# Reading a Nanobody Interface on a Phage Tail Protein

The target is a phage tail protein, shown here as a sequence that may be only one domain of it: MSWTQDDVKRLKVAIASGQLSVRHGDRQVTYQSVEAMLTALDRMESELAAAAPARKPATRRYRFTTLRGF

The starting binder is a nanobody, numbered sequentially along the chain: QVQLQESGGGLVQAGGSLRLSCAASERLSRLLAVGWFRQGPGKEREFAAAINLILDTTYYADSVKGRFTISRDNDKNTVYLQMNSLKPDDTAVYYCAAKGIVNGGLRFTESTADYWGQGTQVTVSS

The two are predicted to dock like this:
């Protein structure tokens, strides 16, 4: 299965929010635990780094204003 | 847990530049945010700059905006603070702080930071 940077971002947000369910593409994936999510995160990032596609532009980002103080 | 080691502080003349480094003992992918807080002589500690590591967005206090730039190097698990056009008022101990993605919430502030470095002194002489 091919992962994208959006999959990584969604997984990280779910981990930070205490959620075990994450939408990856058109599928909803429910993980057994935070440890399983961290394992999946490591694998996704390793696969994306090995694939080494053209780098994403890093200069335009939305402010994360829905979070208080940041 | 996560240990943060600052480096790069020192004495510099006004108008000069320094680059601070904050090396983390954990992958940056396991962190929500890394930021810099500073405490000048006789002052309370204040926010200087931060990076949200999920969205790659950066934030700066008004007093440093345009002069300081925060960046990261994932391969080295390090966040940098490039400080240009330094002023005597920038004299402070600079602390690196971070929040993990597992430690609850998406908010990064001085009170919600999970990990702190020991601080590095920056002194700007006139």
């Amino acid at each position: 299965m091919s992962w994208t940077q959006d999959d990584v971002k969604r997984l990280k947000v779910a981990i930070a929010s205490g959620q075990l369910s994450v939408r990856h593409g058109d599928r909803q994936v429910t993980y057994q635990s935070v440890e399983a999510m961290l394992t999946a995160l490591d694998r996704m990032e390793s696969e994306l780094a090995a694939a080494a596609p053209a780098r994403k532009p890093a200069t335009r980002r939305y402010r994360f204003t829905t979070l208080r103080g940041f | 847990q996560v240990q943060l080691q600052e480096s790069g502080g020192g004495l510099v003349q006004a108008g000069g530049s320094l680059r601070l480094s904050c090396a983390a003992s954990e992958r940056l992918s396991r962190l929500l945010a890394v930021g810099w807080f500073r405490q000048g002589p006789g002052k309370e500690r204040e926010f200087a700059a931060a990076i949200n590591l999920i969205l790659d967005t950066t934030y700066y206090a008004d007093s440093v905006k345009g002069r300081f730039t925060i960046s990261r190097d994932n391969d080295k698990n390090t966040v940098y603070l490039q400080m240009n056009s330094l002023k005597p008022d920038d004299t402070a101990v600079y602390y690196c702080a971070a929040k993990g993605i597992v430690n609850g919430g998406l908010r990064f502030t001085e009170s919600t930071a999970d990990y702190w470095g020991q601080g590095t002194q920056v002194t700007v002489s006139s």

Every structure and every outcome below is computed, and none has been measured in the laboratory.

## 1. D56->L with L106->Y

Problem: The starting design serves as the baseline, meaning the best design so far. A mutant carries two substitutions, D56->L in CDR2 and L106->Y in CDR3. One trades a charge for a greasy side chain, and the other trades a greasy side chain for a larger aromatic one with a hydroxyl. Does the pair help?

Solution: The mutant comes out behind in the prediction, so the baseline stays. In the baseline, the binder's D56 has no steady contact with the target, while L106 rests against the target's A16. The mutant's pose is too uncertain to show what L56 or Y106 does. One possible reason is that a bulky tyrosine suits the spot beside small A16 less well than leucine, but the two changes cannot be separated.

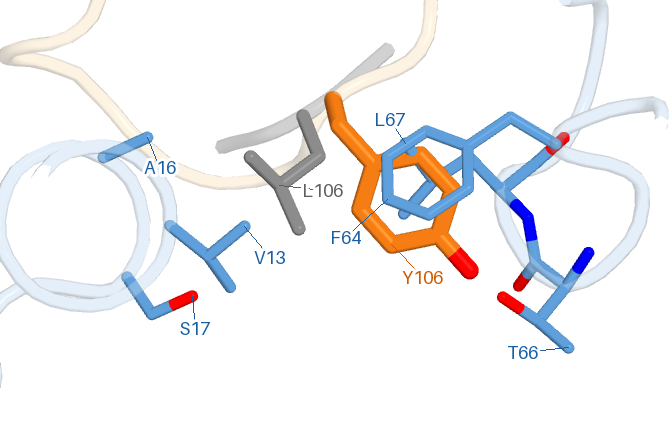
Close-up of L106->Y modelled on the baseline's pose, with the old side chain in gray, the new one in orange and target residues including A16, S17 and F64 in blue. These views use one predicted model apiece and draw its polar contacts as dashes; some don't hold up in repeat predictions, and the text doesn't count them.

## 2. A33->D with L55->W

Problem: The next mutant combines A33->D in CDR1 with L55->W in CDR2. The first adds a negative charge, the second a broad aromatic ring. What should happen?

Solution: Predicted binding is far stronger, and both substitutions are carried forward. Binder residue 33 has no steady target contact before or after. At 55, leucine only grazes the target's F64, whereas W55 lies against K9. The pose also shifts: binder S29 now touches L41, I101 reaches K12, and the backbone of N103 hydrogen-bonds with that of I15, while L106 leaves A16. A large aromatic face may cover the long K9 side chain well, though the gain belongs to the pair.

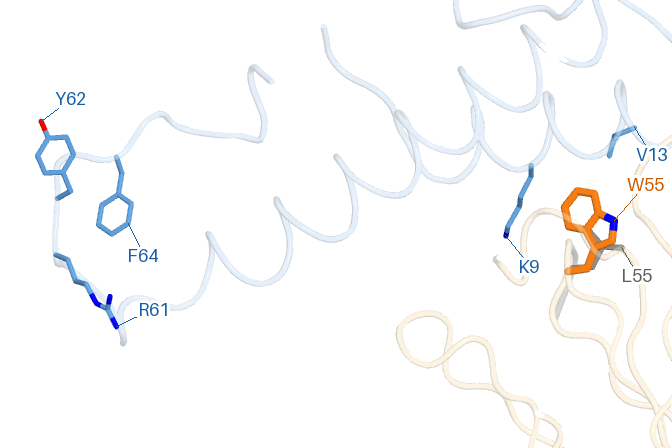
Close-up of L55->W, with target residues K9, V13, R61, Y62 and F64.

## 3. I101->V

Problem: The baseline now holds D33 and W55. A single substitution, I101->V in CDR3, removes one carbon from a nonpolar side chain. Can so small a trim matter?

Solution: The mutant is predicted to impair binding severely, and the baseline is unchanged. Its I101 sits against the target's K12, I15 and A16, and its backbone pairs with that of A16. For V101 the model offers no reliable placement, so which of these contacts survive is unknown. The likely reason is size: valine has less nonpolar surface with which to cover this patch.

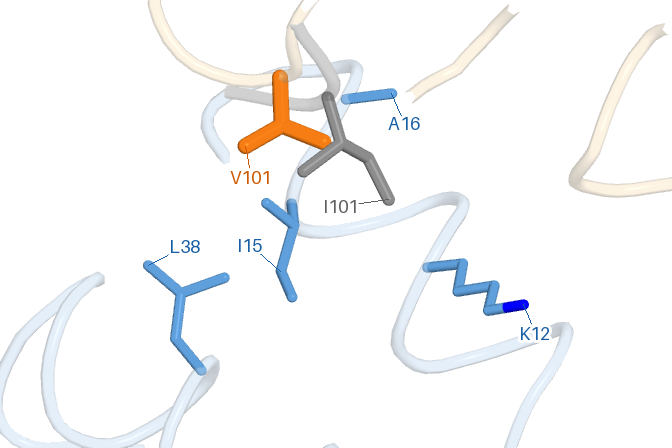
Close-up of I101->V modelled on the baseline's pose, with target residues K12, I15, A16 and L38.

## 4. S29->R with W55->Q

Problem: Here S29->R puts a long positive side chain in CDR1, while W55->Q replaces the CDR2 aromatic with a smaller polar group. Does the added charge make up for the lost ring?

Solution: It does not appear to: predicted affinity is lower, and the baseline stands. Before the change, S29 touches the target's L41 and hydrogen-bonds to E45, and W55 covers K9. In the mutant, the R29 side chain forms a salt bridge with D42 and a hydrogen bond to the backbone of L38, while Q55 moves onto A16. The whole pose differs. A plausible reading is that the new polar contacts do not repay the loss of the aromatic surface.

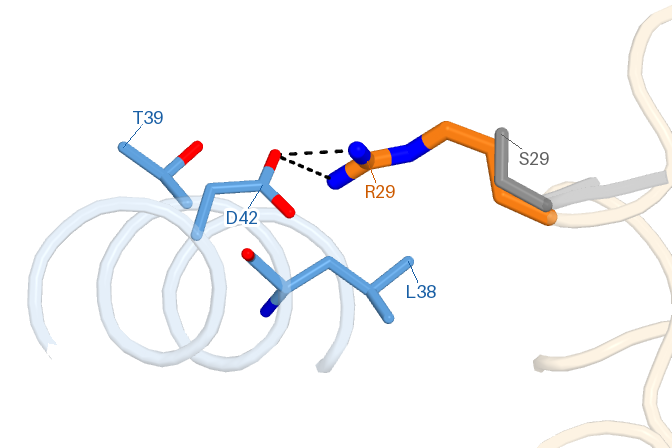
Close-up of S29->R with the old binder laid onto the new pose, showing target residues L38, T39 and D42.

## 5. R30->L with I54->Y

Problem: This mutant pairs R30->L in CDR1, which removes a positive charge, with I54->Y in CDR2, which swaps a compact nonpolar side chain for a larger aromatic one. Is either position tolerant?

Solution: The pair is expected to reduce affinity sharply, so neither substitution is kept. In the baseline, R30 lies along the target's L38 and forms a salt bridge with D42, while I54 covers K9, K12 and V13. No trustworthy pose emerges for the mutant. Leucine cannot form a salt bridge with D42, which probably contributes, but the share owed to Y54 stays unknown.

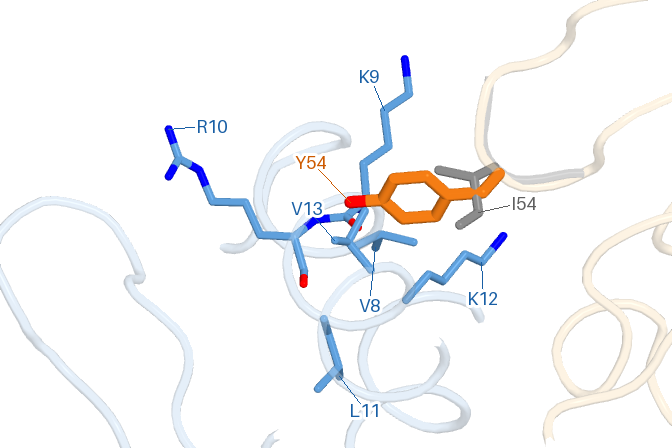
Close-up of I54->Y modelled on the baseline's pose, with target residues including K9, K12 and V13.

## 6. I101->L

Problem: Position 101 returns with I101->L. Leucine has the same number of atoms as isoleucine but branches one carbon further out. Does shape alone change the outcome?

Solution: The mutant comes out ahead in the prediction, and L101 joins the baseline. The new side chain still covers the target's K12 and I15, but its contact with A16 and the backbone hydrogen bond there are no longer seen. The pose shifts, and S29 loses its touch on L41. With fewer listed contacts than before, the contacts do not explain the gain. What the result does suggest is that a full-sized nonpolar side chain is welcome here.

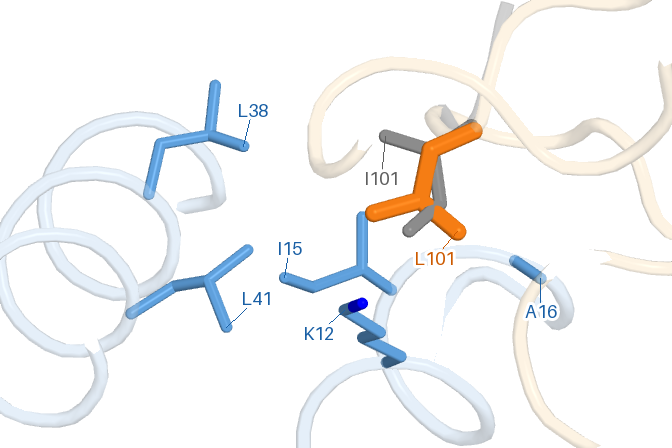
Close-up of I101->L, with target residues K12, I15, A16, L38 and L41.

## 7. R30->Y with W55->M

Problem: Now R30->Y replaces a charged side chain in CDR1 with an aromatic one, and W55->M replaces an aromatic in CDR2 with a flexible nonpolar one. Can the interface absorb both?

Solution: Predicted binding is much weaker, and the baseline keeps R30 and W55. Those residues respectively hold the target's L38 and D42, and K9. The mutant's contacts cannot be read with confidence. Tyrosine has size but no positive charge to offer D42, a likely part of the loss. The effect of M55 is not isolated.

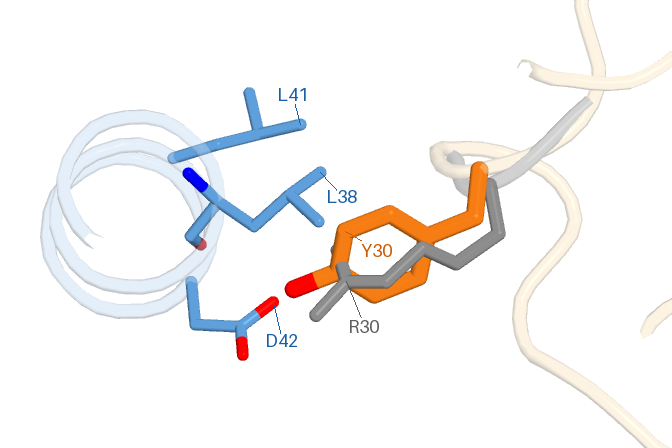
Close-up of R30->Y modelled on the baseline's pose, with target residues L38, L41 and D42.

## 8. Y59->R with L106->D

Problem: Two substitutions bring in charge: Y59->R in CDR2 and L106->D in CDR3. One adds a positive side chain, the other a negative one. What happens when an aromatic and a greasy residue both give way?

Solution: The mutant is predicted to improve binding, and R59 and D106 are carried forward. Neither position has a steady target contact, before or after. L106 had already left A16 when the pose shifted in the second trial. The contacts therefore give no explanation, and the gain cannot be assigned to either substitution.

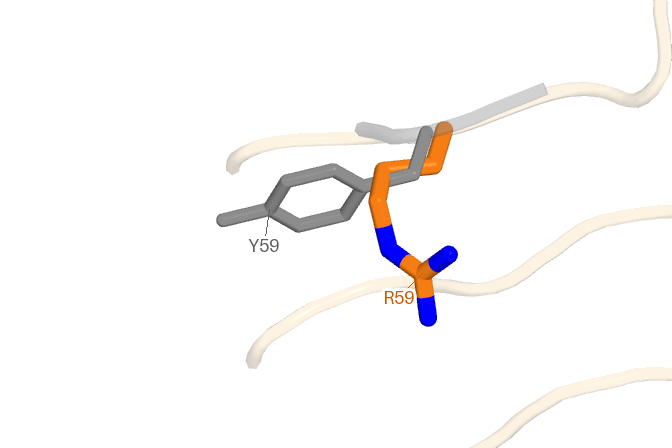
Close-up of Y59->R, with no target residue near enough to be drawn.

## 9. S29->W with G105->F

Problem: Two small residues become large aromatics, S29->W in CDR1 and G105->F in CDR3. Does more surface mean a better design?

Solution: Not in this case: the mutant ranks behind the baseline. Where S29 made one hydrogen bond to the target's E45, W29 covers L41, D42 and E45 and hydrogen-bonds to D42. F105 keeps the glycine's backbone hydrogen bond with A16 and adds contacts with V13, A16 and S17. W55 also gains V13. Yet L32 loses A16 and I54 loses V13. The added bulk may disturb neighbours that were already well placed.

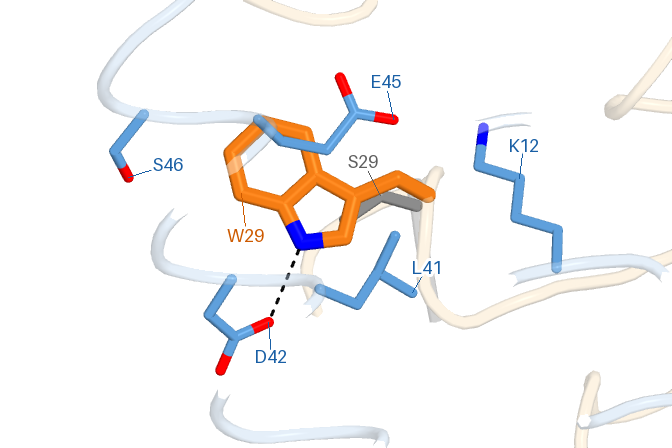
Close-up of S29->W with the old binder laid onto the new pose, showing target residues K12, L41, D42, E45 and S46.

## 10. L32->K with L101->M

Problem: This mutant places a positive charge in CDR1 through L32->K and a longer, more flexible nonpolar side chain in CDR3 through L101->M. Which matters more?

Solution: Together they are expected to reduce affinity by a large margin, so the baseline holds. L32 rests on the target's A16, but K32 scarcely meets it. M101 retains the contacts of L101 with K12 and I15. Elsewhere, I54 loses K9 and V13. A charged side chain is a poor match for small, nonpolar A16, which may account for some of the loss, though methionine's part is not separated.

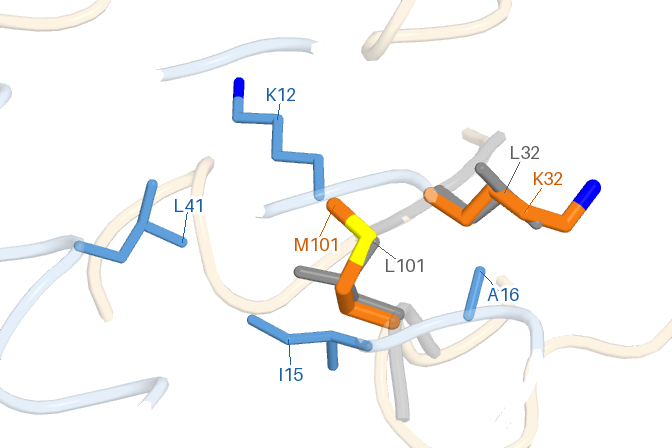
Close-up of L32->K and L101->M, with target residues K12, I15, A16 and L41.

## 11. L32->R with L101->M

Problem: The same CDR3 substitution, L101->M, now comes with L32->R in CDR1. Does arginine fare differently from lysine?

Solution: No, this mutant also falls far behind in the prediction, and nothing is carried forward. This time the modelled pose is too doubtful to say what R32 or M101 touches. In the baseline, L32 meets A16 and L101 covers K12 and I15. Two positive side chains at 32 now share a poor outcome, consistent with a preference for a nonpolar residue beside A16. Since M101 is present both times, that remains a suggestion.

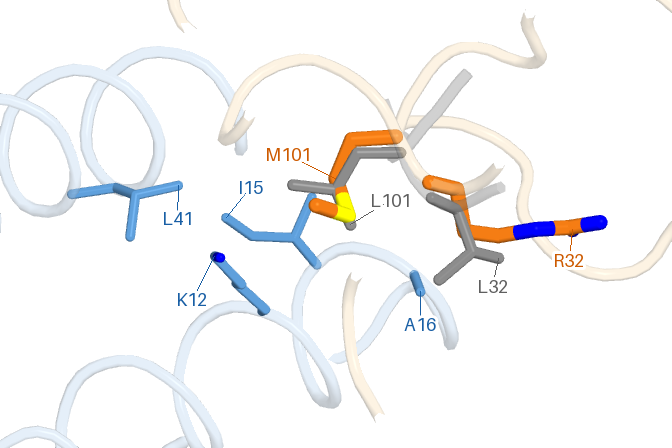
Close-up of L32->R and L101->M, with target residues K12, I15, A16 and L41.

## 12. S29->T

Problem: A lone substitution, S29->T in CDR1, keeps the hydroxyl and adds one methyl group. Is the change neutral?

Solution: Predicted affinity is lower, and S29 stays. Serine hydrogen-bonds to the target's E45. Threonine still lies against E45, but the hydrogen bond is no longer seen. Losing that polar link is the probable reason, and because nothing else changes, the effect can be assigned to position 29.

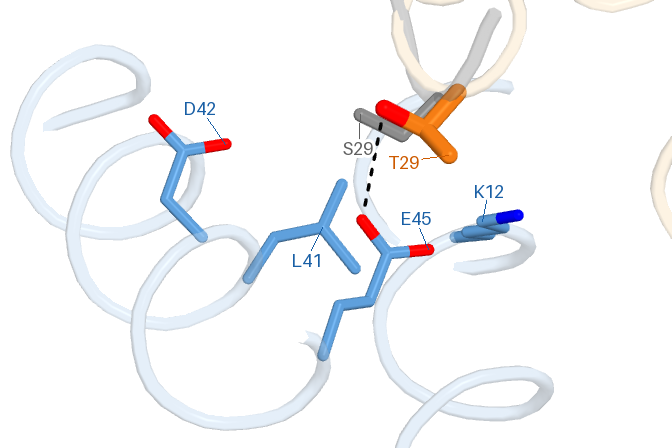
Close-up of S29->T, with target residues K12, L41, D42 and E45.

## 13. L53->W with G105->I

Problem: L53->W enlarges a CDR2 side chain, while G105->I gives a CDR3 glycine a branched nonpolar one. Is there room for both?

Solution: The prediction puts this mutant far behind the baseline, which is retained. L53 only skims the target's K12, and G105 contributes a backbone hydrogen bond with A16. The new contacts are unresolved. Added bulk, particularly where glycine had no side chain, may be hard to accommodate, but the two sites cannot be told apart.

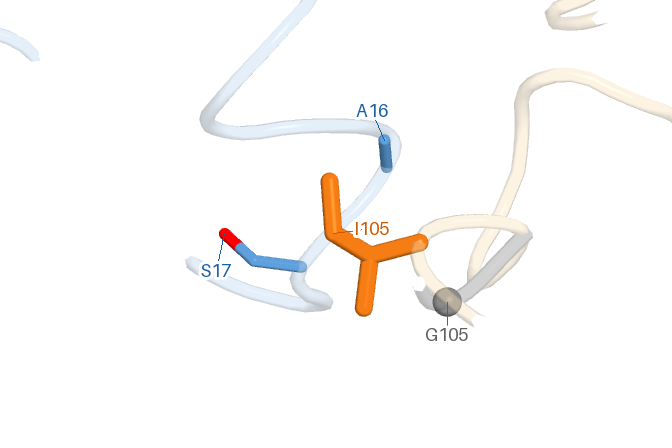
Close-up of G105->I, with target residues A16 and S17.

## 14. R30->I with L101->I

Problem: R30->I strips a charge from CDR1, and L101->I restores the starting residue in CDR3. Can the old isoleucine offset the missing arginine?

Solution: Predicted binding is weaker, so R30 and L101 remain. I30 just brushes the target's L38 and has no salt bridge with D42. I101 covers K12 and I15 and regains the backbone hydrogen bond with A16, while binder R27 gains contact with D42. The missing charge at 30 is a likely cause, although reverting 101 also undoes an earlier predicted gain.

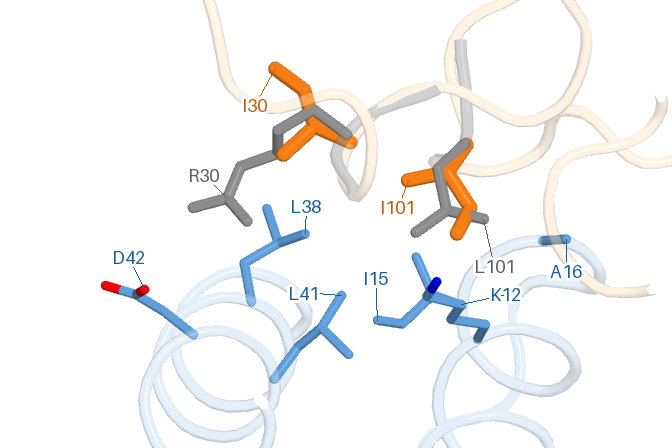
Close-up of R30->I and L101->I, with target residues including K12, I15, L38 and D42.

## 15. R30->K with G105->M

Problem: R30->K preserves the positive charge in CDR1, and G105->M adds a long nonpolar side chain in CDR3. Is charge enough?

Solution: The mutant is predicted to impair binding, and the baseline does not move. K30 keeps the salt bridge with the target's D42 but loses the contact with L38. M105 keeps the backbone hydrogen bond with A16 and also touches A16 and S17. The pose shifts as well. Lysine may cover L38 less fully than arginine, but M105 could equally be responsible.

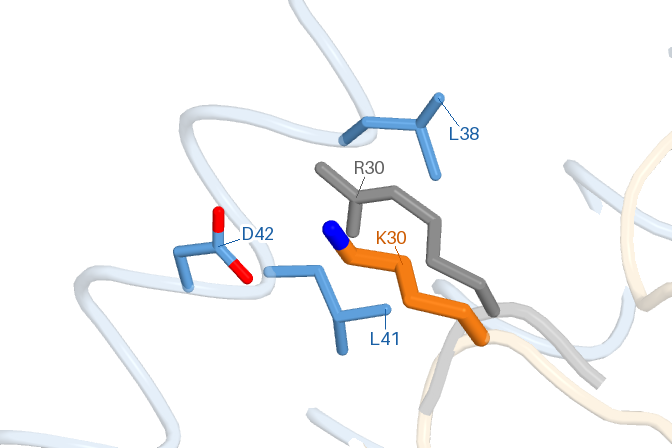
Close-up of R30->K, with target residues L38, L41 and D42.

## 16. S29->T with L101->Q

Problem: S29->T reappears, now beside L101->Q, which puts a polar side chain in CDR3. How much does the second substitution add?

Solution: The pair lands far behind, a larger predicted loss than S29->T gives alone against the same baseline. The extra penalty therefore comes with Q101. The baseline's L101 covers the target's K12 and I15; what replaces that contact cannot be made out. A polar amide probably suits the nonpolar surface of I15 poorly.

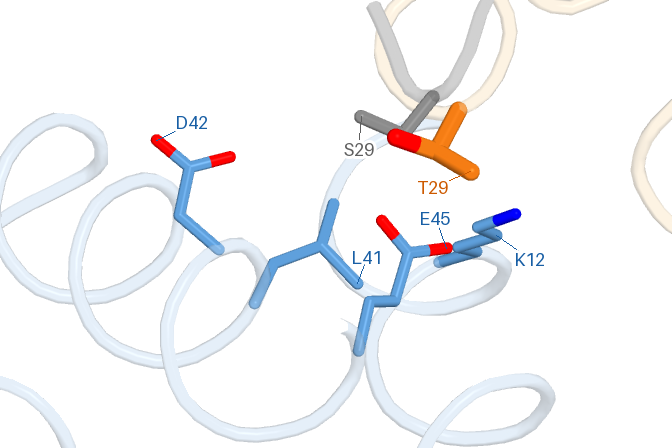
Close-up of S29->T modelled on the baseline's pose, with target residues K12, L41, D42 and E45.

## 17. R30->S

Problem: Position 30 is now changed by itself, with R30->S putting a short, uncharged side chain in CDR1. How much rests on this arginine?

Solution: A great deal, according to the model: predicted affinity is much lower, and R30 is kept. Arginine's contact with the target's L38 and its salt bridge with D42 both vanish, and S30 has no steady contact in their place. Serine is too short and lacks the charge to stand in, the likeliest reason for the loss.

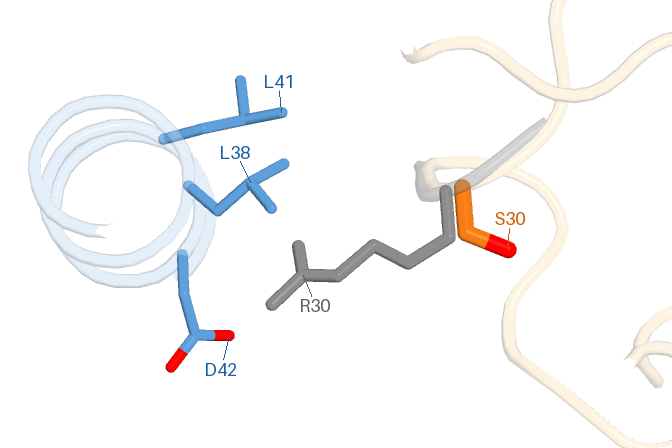
Close-up of R30->S, with target residues L38, L41 and D42.

## 18. S29->E with G105->N

Problem: S29->E introduces a negative charge in CDR1, and G105->N adds a polar side chain in CDR3. Does the surroundings' charge matter?

Solution: The mutant ranks below the baseline, and both substitutions are dropped. E29 lies against the target's E45, bringing two negative charges together where S29 had made a hydrogen bond. N105 preserves the backbone hydrogen bond with A16 and touches that residue too. Repulsion between the glutamates is a reasonable explanation, with the role of N105 left open.

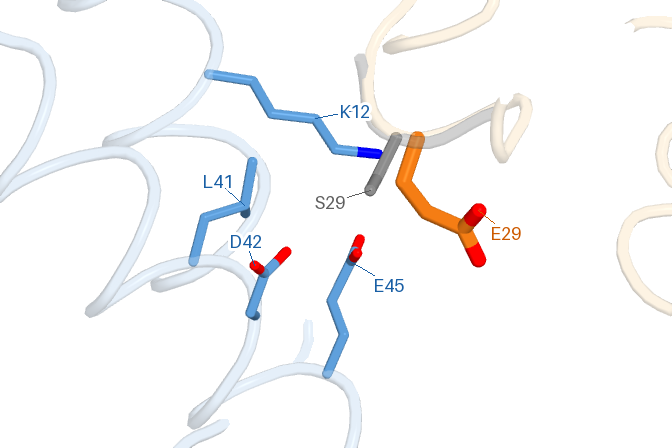
Close-up of S29->E, with target residues K12, L41, D42 and E45.

## 19. L101->E with V102->I

Problem: Neighbouring CDR3 residues change together: L101->E brings in a negative charge, and V102->I adds one carbon. Could a charge near the target's lysine be useful?

Solution: The prediction says otherwise, with the mutant far behind and the baseline intact. L101 covers the target's K12 and I15, while V102 fits against I15, V34 and L38. The mutant's arrangement is unresolved, so no pairing between E101 and K12 can be claimed. A charged group probably sits badly against nonpolar I15, though I102 may share the blame.

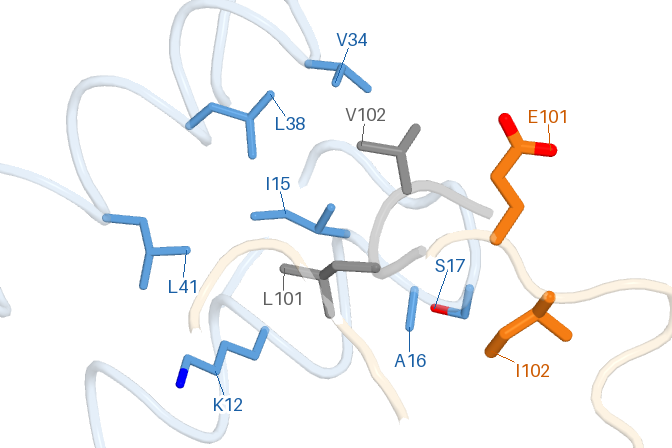
Close-up of L101->E and V102->I modelled on the baseline's pose, with target residues including K12, I15, V34 and L38.

## The final design

The overall best is the baseline left standing, with A33->D, L55->W, Y59->R, I101->L and L106->D. It is predicted to bind far better than the start, with moderate confidence in its interface: QVQLQESGGGLVQAGGSLRLSCAASERLSRLLDVGWFRQGPGKEREFAAAINLIWDTTRYADSVKGRFTISRDNDKNTVYLQMNSLKPDDTAVYYCAAKGLVNGGDRFTESTADYWGQGTQVTVSS

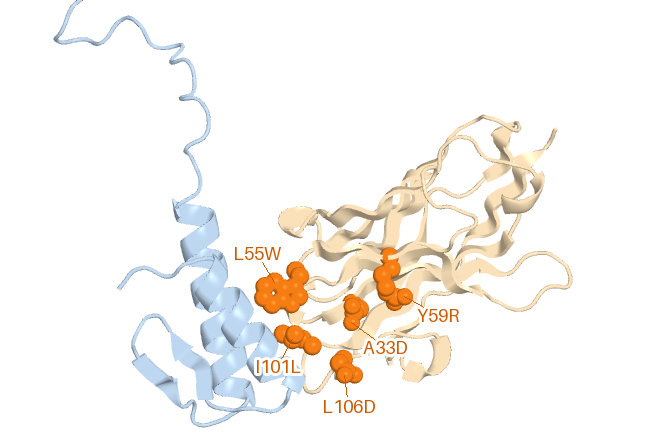
The whole final complex, with the target in pale blue, the binder in pale orange and the side chains that differ from the start as orange spheres.

## What this target wants from a binder

The predictions favor a binder that joins nonpolar cover to a few well-placed polar contacts. At 30, they favor arginine, which meets the target's L38 and D42; serine alone is costly, and every other replacement falls behind in company. At 29, small serine suits E45. Threonine alone is worse, and larger or charged residues also lose, though always alongside another change.

At 101, a full-sized nonpolar side chain is favored against K12 and I15, with leucine ahead of isoleucine and valine far behind. Polar or charged residues there accompany large losses. Nonpolar L32 beside A16, I54 over K9, K12 and V13, and V102 against I15, V34 and L38 complete the cover, but their replacements were never tested alone. W55 on K9 is likewise supported only by paired changes.

The backbones of N103, G104 and G105 hydrogen-bond with the target's I15 and A16, and the N103 side chain hydrogen-bonds to the backbone of G18. Keeping glycine at 105 is the cautious choice, since all four replacements sit in losing pairs. D33, R59 and D106 arrive with predicted gains but touch nothing steadily, so their value is unexplained. Above all, the predictions advise against removing the charge at 30, shrinking or polarizing 101, and placing a negative charge beside E45.